Varying a nanobody against a Uvs104 domain protein

A cysteine sits just past the end of a short strand in the target, a Uvs104 domain protein from Pseudomonadota. The starting nanobody meets it in two ways, with a side chain from CDR1 and a backbone hydrogen bond from CDR3. Every structure and binding outcome here is computed, not measured.

Target sequence: MPLEYLRAIERDALPILECVPENVDKLRVLNAAGMVEVQLAPVDAPVQTARVLCVTGLGCATLRAPSVPRSSPRPSLRIPEPIDSD

Starting nanobody: QLQLQESGPGLVKPSETLSLTCTVSGGSISSSYLIWGWIRQPPGKGLEWIGHIFSNGTTEYNPSLENRVTISVDTSKNQFSLKLSSVTAADTAVYYCARIYRVFLSSHGADADYRGQGTLVTVSS

Predicted complex (target, then binder):
């Protein structure tokens, strides 16, 4: 669901390239609702991705509403940029 | 249940080409807009993204490696592969194949939801 996806966005990690077609569809809905700023691939592009730039003020306010349930974190393997630091 | 498994030689001589294959089982490599990628972890260092390939054959590579890397898909075998040319000792690492679903543009990291067990490739004369 688009609101579950919005809640799962790590705002401090933006911008991201979202590559899963189901999630791009959710971003189209959220963008139309004014809750995110995204750059979408052209509609005729063979691969549909989205660059998620930020969550808007409306998006943030929606997440703070008392009736909006918190979703679980997505299971994932995070592959950071290689950093050799002590 | 989707599973990925790396295969290929564990020892490669300097200046030669490192060649690895990832076999996907429990799902089709060509069934969606999914991203299939290669990552590596040099000894004592963090993970490094090498590149990925979309189901339609479009590729994106780490700019630091792009002159030496080729990723391809063989849909008939449900496999994708990595070739890294002109290797040196700096290319010694554990190599993983992965399904990537998100890329972090400012940190240059990525999220994967499936990964192989990893295979060590040593570059040594």
């Amino acid at each position: 669901m688009p609101l579950e996806y919005l809640r799962a966005i790590e705002r401090d990690a933006l911008p991201i390239l979202e590559c899963v077609p189901e999630n791009v569809d959710k971003l189209r809905v959220l963008n139309a609702a004014g809750m995110v700023e995204v750059q979408l691939a052209p509609v005729d592009a063979p691969v549909q991705t989205a660059r998620v730039l930020c969550v808007t003020g409306l998006g943030c306010a929606t997440l703070r509403a008392p009736s909006v349930p918190r979703s679980s974190p997505r299971p994932s393997l995070r592959i950071p940029e290689p950093i050799d630091s002590d | 249940q989707l599973q990925l498994q790396e295969s290929g030689p564990g020892l490669v001589k300097p200046s030669e080409t490192l060649s690895l294959t990832c076999t996907v089982s429990g799902g089709s490599i060509s069934s969606s807009y999914l991203i299939w990628g290669w990552i590596r972890q040099p000894p004592g260092k963090g993970l490094e993204w090498i590149g990925h390939i979309f189901s339609n054959g479009t590729t994106e590579y780490n700019p630091s490696l792009e002159n030496r890397v080729t990723i391809s898909v063989d849909t008939s075998k449900n496999q994708f592969s990595l070739k890294l040319s002109s290797v040196t000792a700096a290319d010694t690492a554990v190599y993983y194949c992965a399904r990537i679903y998100r890329v972090f543009l400012s940190s240059h990291g990525a999220d994967a939801d499936y990964r192989g067990q990893g295979t060590l490739v040593t570059v040594s004369s």

Numbering runs sequentially along each chain, with no antibody scheme, and all mutations are in the binder. The cysteine is the target's Cys19, and the strand spans Ile16 to Glu18. The binder's CDR3 lies alongside, pairing the backbones of Tyr101, Val103 and Leu105 with those of target Cys19, Leu17 and Pro15. In CDR1, Tyr33 rests on target Pro21 and Ile35 on Cys19, while Phe54 of CDR2 covers target Val47 and Thr49. CDR3 and the framework also meet the target's C-terminal stretch, from Arg74 to Pro80.

The first mutant carries F104Y in CDR3, and its computed binding is level with that of the start. Both rings lie against the target's Ala13, Ile16 and Arg78, and the new hydroxyl adds a hydrogen bond to Arg78. Binder Asp113 also gains a salt bridge to target Arg74. These polar additions bring no clear benefit, perhaps because water competes for them, and the starting design stays.

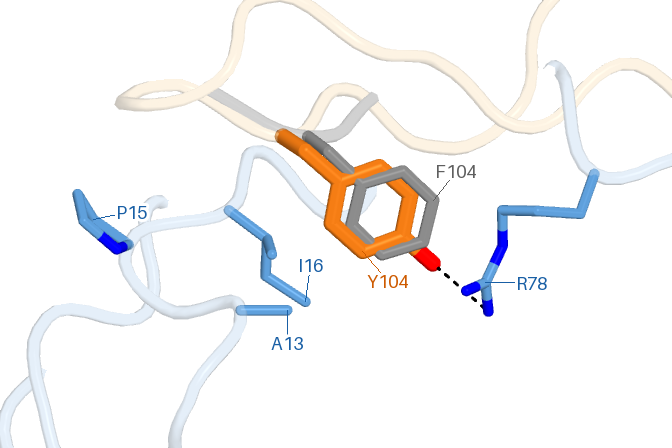
F104Y beside target Ala13, Pro15, Ile16 and Arg78, with the old side chain in gray, the new one in orange and the target's residues in blue. Dashes in these pictures mark polar contacts in a single prediction; the text follows the consensus of the predictions, so the two can differ.

With H108S and D111S in CDR3, the predicted hold on the target is weaker than in the starting design. Binder His108 has no stable partner, whereas Asp111 forms a salt bridge with target Arg78. Losing that charge pair is a plausible cause, but the mutations come together and the mutant cannot be placed reliably on the target. Neither is kept.

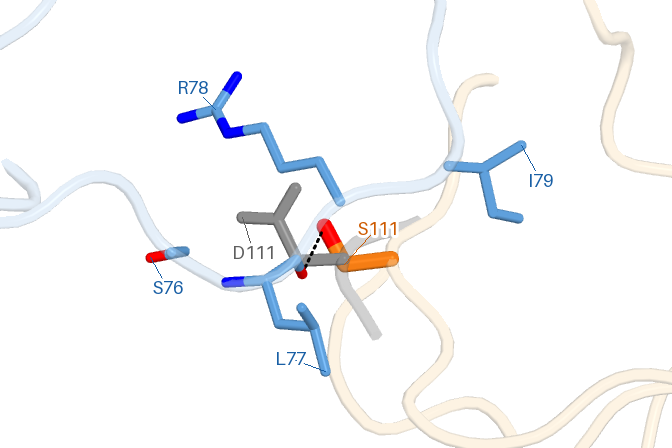
D111S with target Ser76, Leu77, Arg78 and Ile79.

The A110S mutant probably binds about as strongly as the start. This CDR3 position makes a backbone hydrogen bond to target Ile79, which serine makes just as alanine does. A main-chain contact can often survive an exchange of small side chains. Alanine stays.

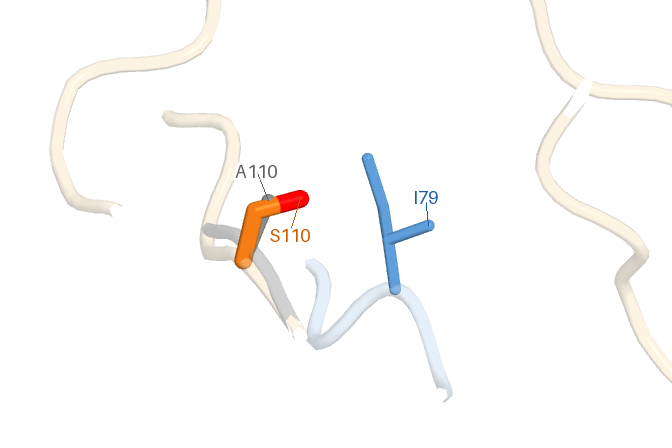
A110S next to target Ile79.

The predicted effect of S106N, also in CDR3, is neutral. Serine only grazes the target's Leu14 and Pro15, while the longer asparagine settles against Pro15. A polar amide may gain little from touching a proline ring, and the mutation is left out.

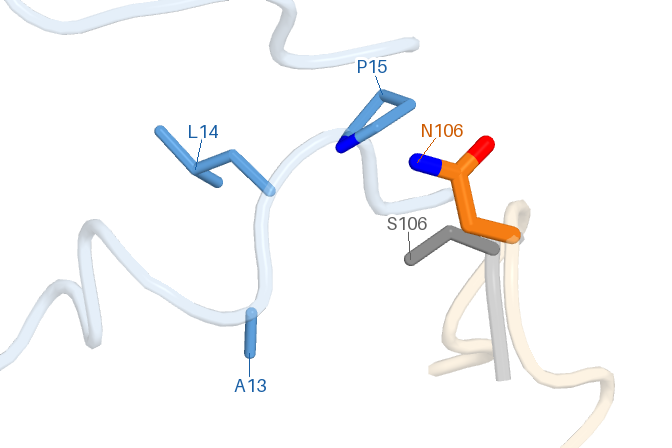
S106N near target Ala13, Leu14 and Pro15.

The binder bearing Y101K is expected to stick to the target better than the start. Lysine preserves this CDR3 position's backbone bond to target Cys19 and its packing against Val20, but gives up the tyrosine's contact with target Ser76. Binder Arg102 also comes away from target Ile16. Lost contacts do not explain a gain, though the ring may be an awkward fit here. This mutant becomes the best design so far.

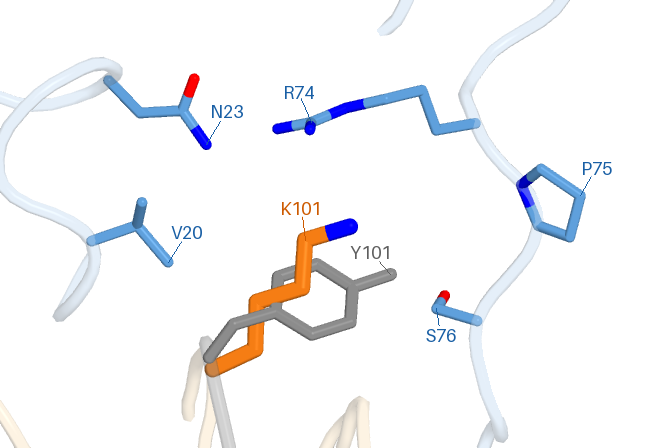
Y101K among target Val20, Asn23, Arg74, Pro75 and Ser76.

Computed against that design, S32F in CDR1 with V103Y in CDR3 is unfavorable for binding. Binder Ser32 only brushes target Pro46, while Val103 pairs its backbone with target Leu17. Valine suits an extended strand, and a large ring could disturb that pairing. However, the mutant has no dependable modelled position, and either mutation could be responsible. Both are dropped.

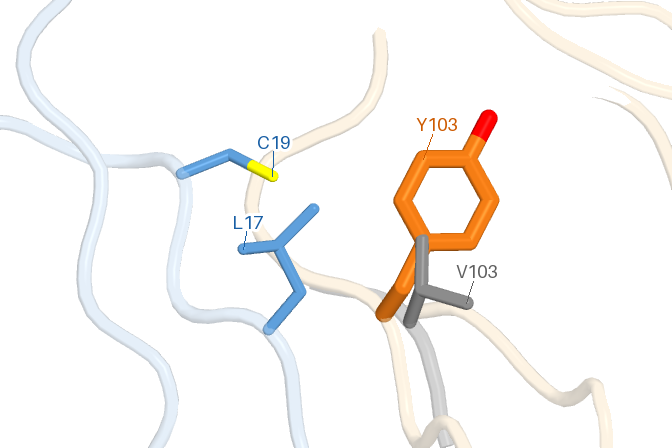
V103Y, with the mutant laid onto the earlier design's pose, beside target Leu17 and Cys19.

When F104Y is added to the Lys101 design, modelled binding is about as strong as before. Tyrosine keeps the contacts with target Ala13 and Ile16 but loses Arg78, and binder Arg102 returns to target Ile16. The hydrophobic patch seems to accept either ring, and the best design so far is unchanged.

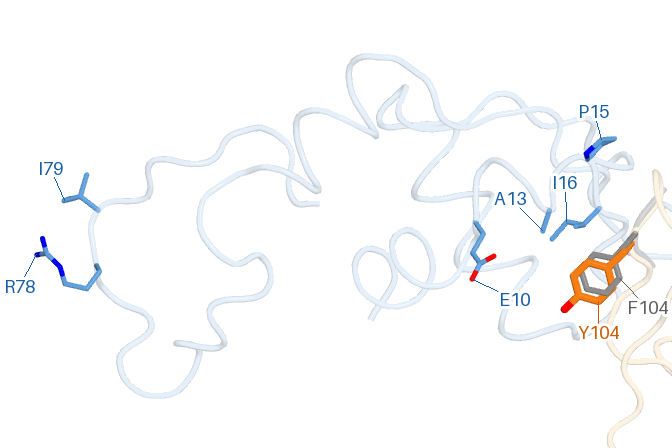
F104Y with target Glu10, Ala13, Pro15, Ile16, Arg78 and Ile79.

The CDR2 mutant combining F54Y and N56V probably binds as well as the best design so far. The ring at 54 still covers target Val47 and Thr49 but no longer reaches Leu17. Binder Asn56 leans on target Val47, whereas valine merely skims Pro46 and Val47. The framework's Ile39 and Leu47 also let go of target Ile79 with no net cost, hinting that those contacts matter little. The pair is not carried forward.

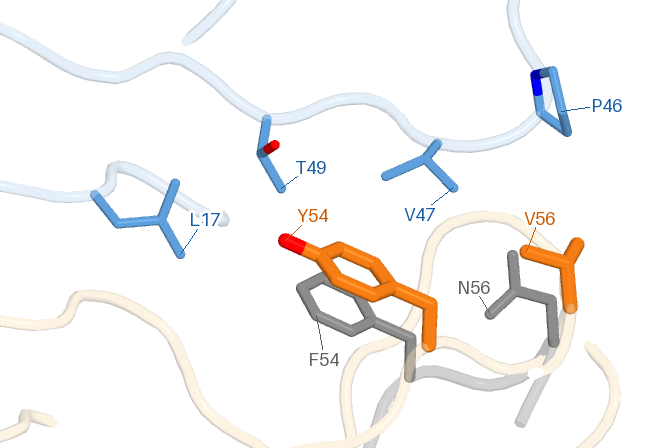
F54Y and N56V near target Leu17, Pro46, Val47 and Thr49.

The predicted effect of F104V is strongly negative. Phenylalanine spans the target's Ala13, Ile16 and Arg78, and with valine no trustworthy arrangement of the complex emerges. Valine is hydrophobic too, but it is short and branches next to the backbone, so it probably cannot cover the surface that a ring does. Phenylalanine stays.

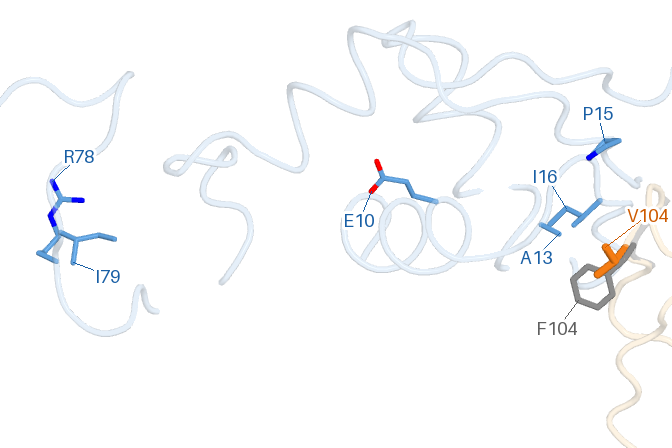
F104V with target Glu10, Ala13, Pro15, Ile16, Arg78 and Ile79.

The binder bearing Y33K and F104Y is predicted to hold the target better than the best design so far. In CDR1, Lys33 lies on target Pro21 as the tyrosine did, while Tyr104 retains only target Ile16. The nanobody shifts, its Arg102 regains target Ile16, and its Ile39 and Leu47 leave target Ile79. Since F104Y alone is neutral on the same background, the gain points to Y33K, by itself or in concert with Tyr104. A flexible lysine may let the loops seat more comfortably. Both mutations are carried forward.

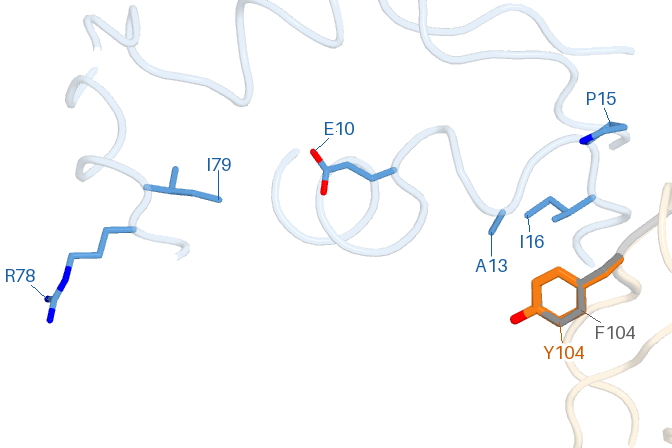
F104Y amid target Glu10, Ala13, Pro15, Ile16, Arg78 and Ile79.

Set against this new best, Y104I gives far poorer computed binding. Tyrosine rests on Ile16 in the target's strand, whereas isoleucine touches target Asp12 and Ala13 instead. Taken with the valine result, this suggests that position 104 needs the reach and flat face of an aromatic ring, and that hydrophobicity alone is not enough. Tyrosine is retained.

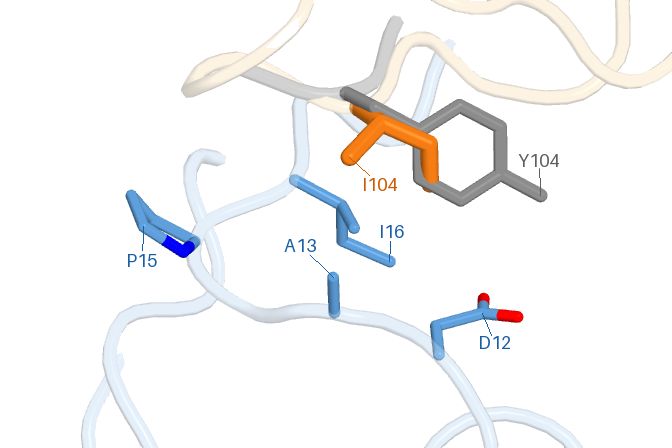
Y104I beside target Asp12, Ala13, Pro15 and Ile16.

In the I35P mutant, the predicted grip on the target is far stronger than in the best design so far. Proline sits against target Cys19 just as isoleucine does, and now the neighboring binder residue, Leu34, reaches that cysteine too. Because its ring restricts the backbone, proline may hold CDR1 in a shape that fits around the target loop. A mutation can thus act through its neighbors as well as its own contacts. Pro35 joins the design.

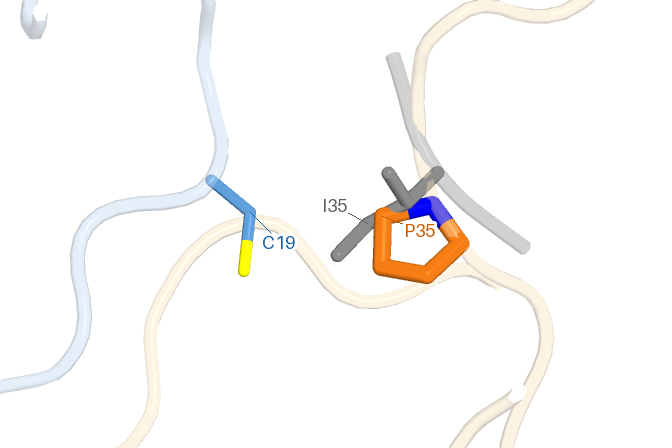
I35P next to target Cys19.

The mutant with K33V and R102L probably binds about as strongly as the Pro35 design. Valine keeps the contact with target Pro21, so position 33 does not appear to need a charge. In CDR3, leucine keeps the arginine's packing against target Ile16 but forfeits its salt bridge with Glu18. Nonpolar contact may make up for the charge pair, although one mutation could also be masking the other. Neither is adopted.

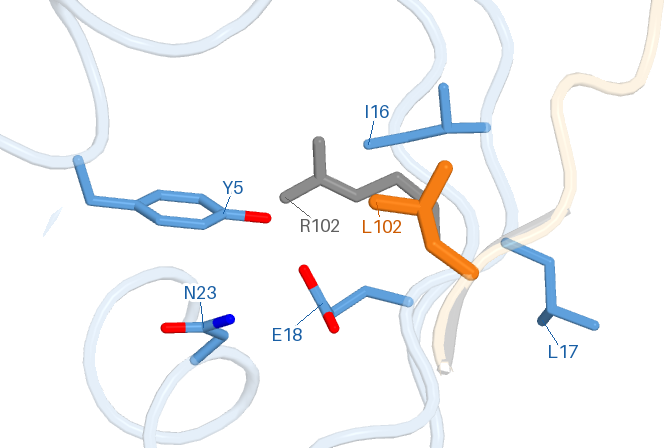
R102L among target Tyr5, Ile16, Leu17, Glu18 and Asn23.

The modelled effect of L34Y in CDR1 is neutral. Leucine touches the target's Cys19 and Val20, while tyrosine touches Val20 and Pro21. Moving one step along the same loop looks like an even trade, and leucine remains.

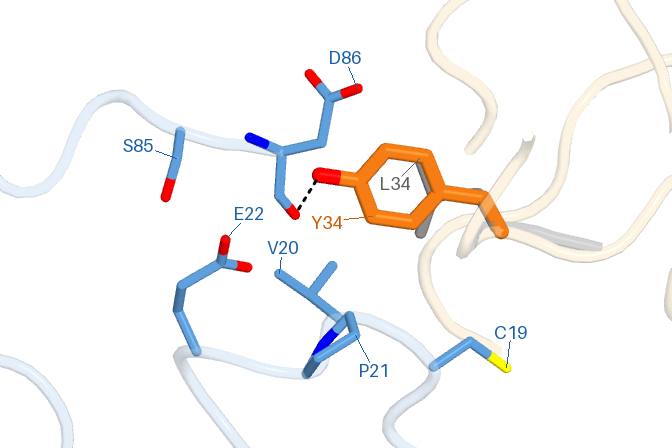
L34Y with target Cys19, Val20, Pro21, Glu22, Ser85 and Asp86.

A binder carrying F54Y and K101T is expected to stick as well as the best design so far. Tyr54 covers target Val47 and Thr49 as phenylalanine does, and Thr101 keeps both the backbone bond to target Cys19 and the packing against Val20. The earlier gain at 101 may therefore owe more to removing tyrosine than to adding a positive charge. The design is left as it is.

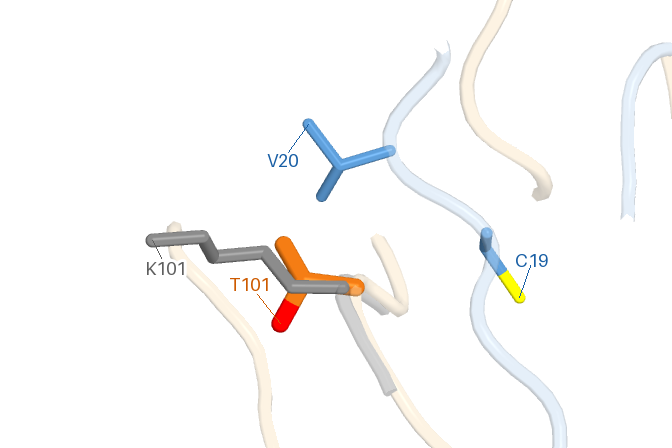
K101T beside target Cys19 and Val20.

Computed against the best design so far, R102H lowers binding. Arginine lies along target Ile16 and forms a salt bridge with Glu18. Histidine touches Glu18 and hydrogen bonds to it, but leaves Ile16. Being shorter and mostly uncharged, it seems to supply neither the charge pair of arginine nor the nonpolar contact that leucine preserves. Arginine is kept.

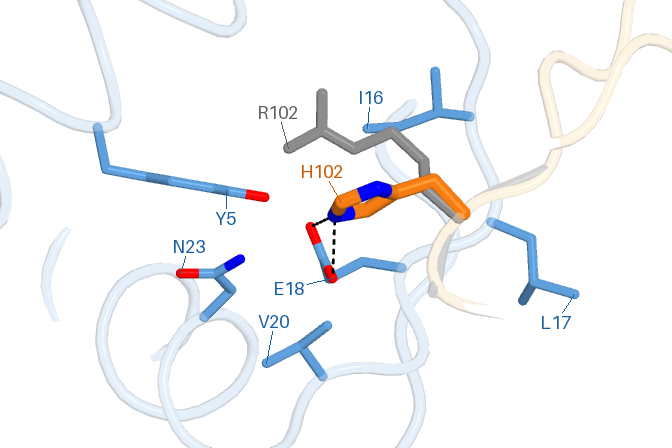
R102H among target Tyr5, Ile16, Leu17, Glu18, Val20 and Asn23.

With L34V and F54Y together, predicted binding is about as strong as in the best design so far. Val34 holds on to target Val20 but not Cys19, and Tyr54 to target Val47 but not Thr49. Both positions seem tolerant, which also suggests that the contact between binder Leu34 and target Cys19 is not the whole reason Pro35 helps. These mutations are set aside.

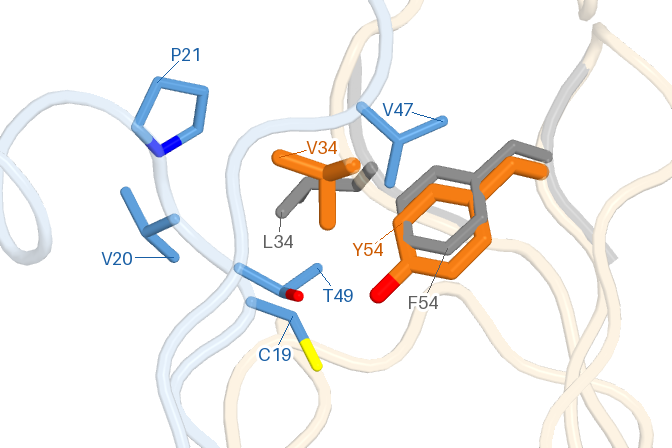
L34V and F54Y with target Cys19, Val20, Pro21, Val47 and Thr49.

The best design overall carries Y33K, I35P, Y101K and F104Y. It is predicted to bind far better than the start, and its interface is modelled with confidence.

Final nanobody: QLQLQESGPGLVKPSETLSLTCTVSGGSISSSKLPWGWIRQPPGKGLEWIGHIFSNGTTEYNPSLENRVTISVDTSKNQFSLKLSSVTAADTAVYYCARIKRVYLSSHGADADYRGQGTLVTVSS

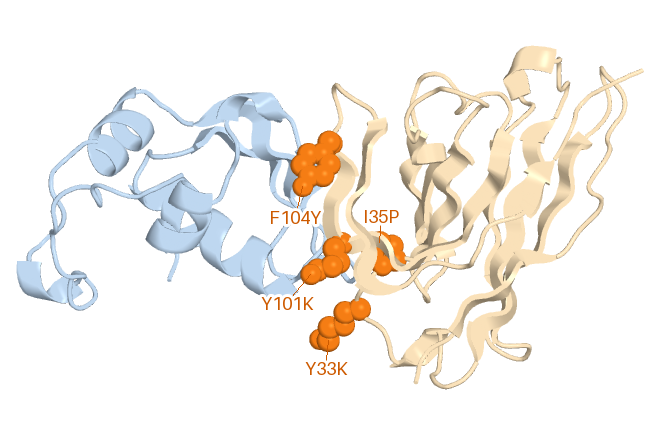
The whole final complex, with the target in pale blue, the binder in pale orange and the side chains that differ from the start as orange spheres.

For this target, the predictions favor a CDR3 that runs along the segment from Pro15 to Cys19, with backbone hydrogen bonds from binder positions 101, 103 and 105. They favor phenylalanine or tyrosine at 104, over target Ala13 and Ile16. Position 102 does well with arginine, which can reach both Ile16 and Glu18 on the target, and leucine appears tolerable there. Binder Leu105, never varied, nestles among target Pro15, Ile16, Leu17 and Arg51, and binder Glu60 also touches that Leu17.

Around the target loop from Cys19 to Pro21, the predictions favor proline at binder position 35 and something slimmer than tyrosine at 33 and 101, with no apparent need for charge. Position 34 accepts several side chains that can lie on target Val20, and either phenylalanine or tyrosine serves at 54, against target Val47. The final interface does without the target's C-terminal stretch. The changes to avoid are, above all, valine or isoleucine at 104, then histidine at 102 and, with the blame unresolved within each pair, S32F with V103Y and H108S with D111S.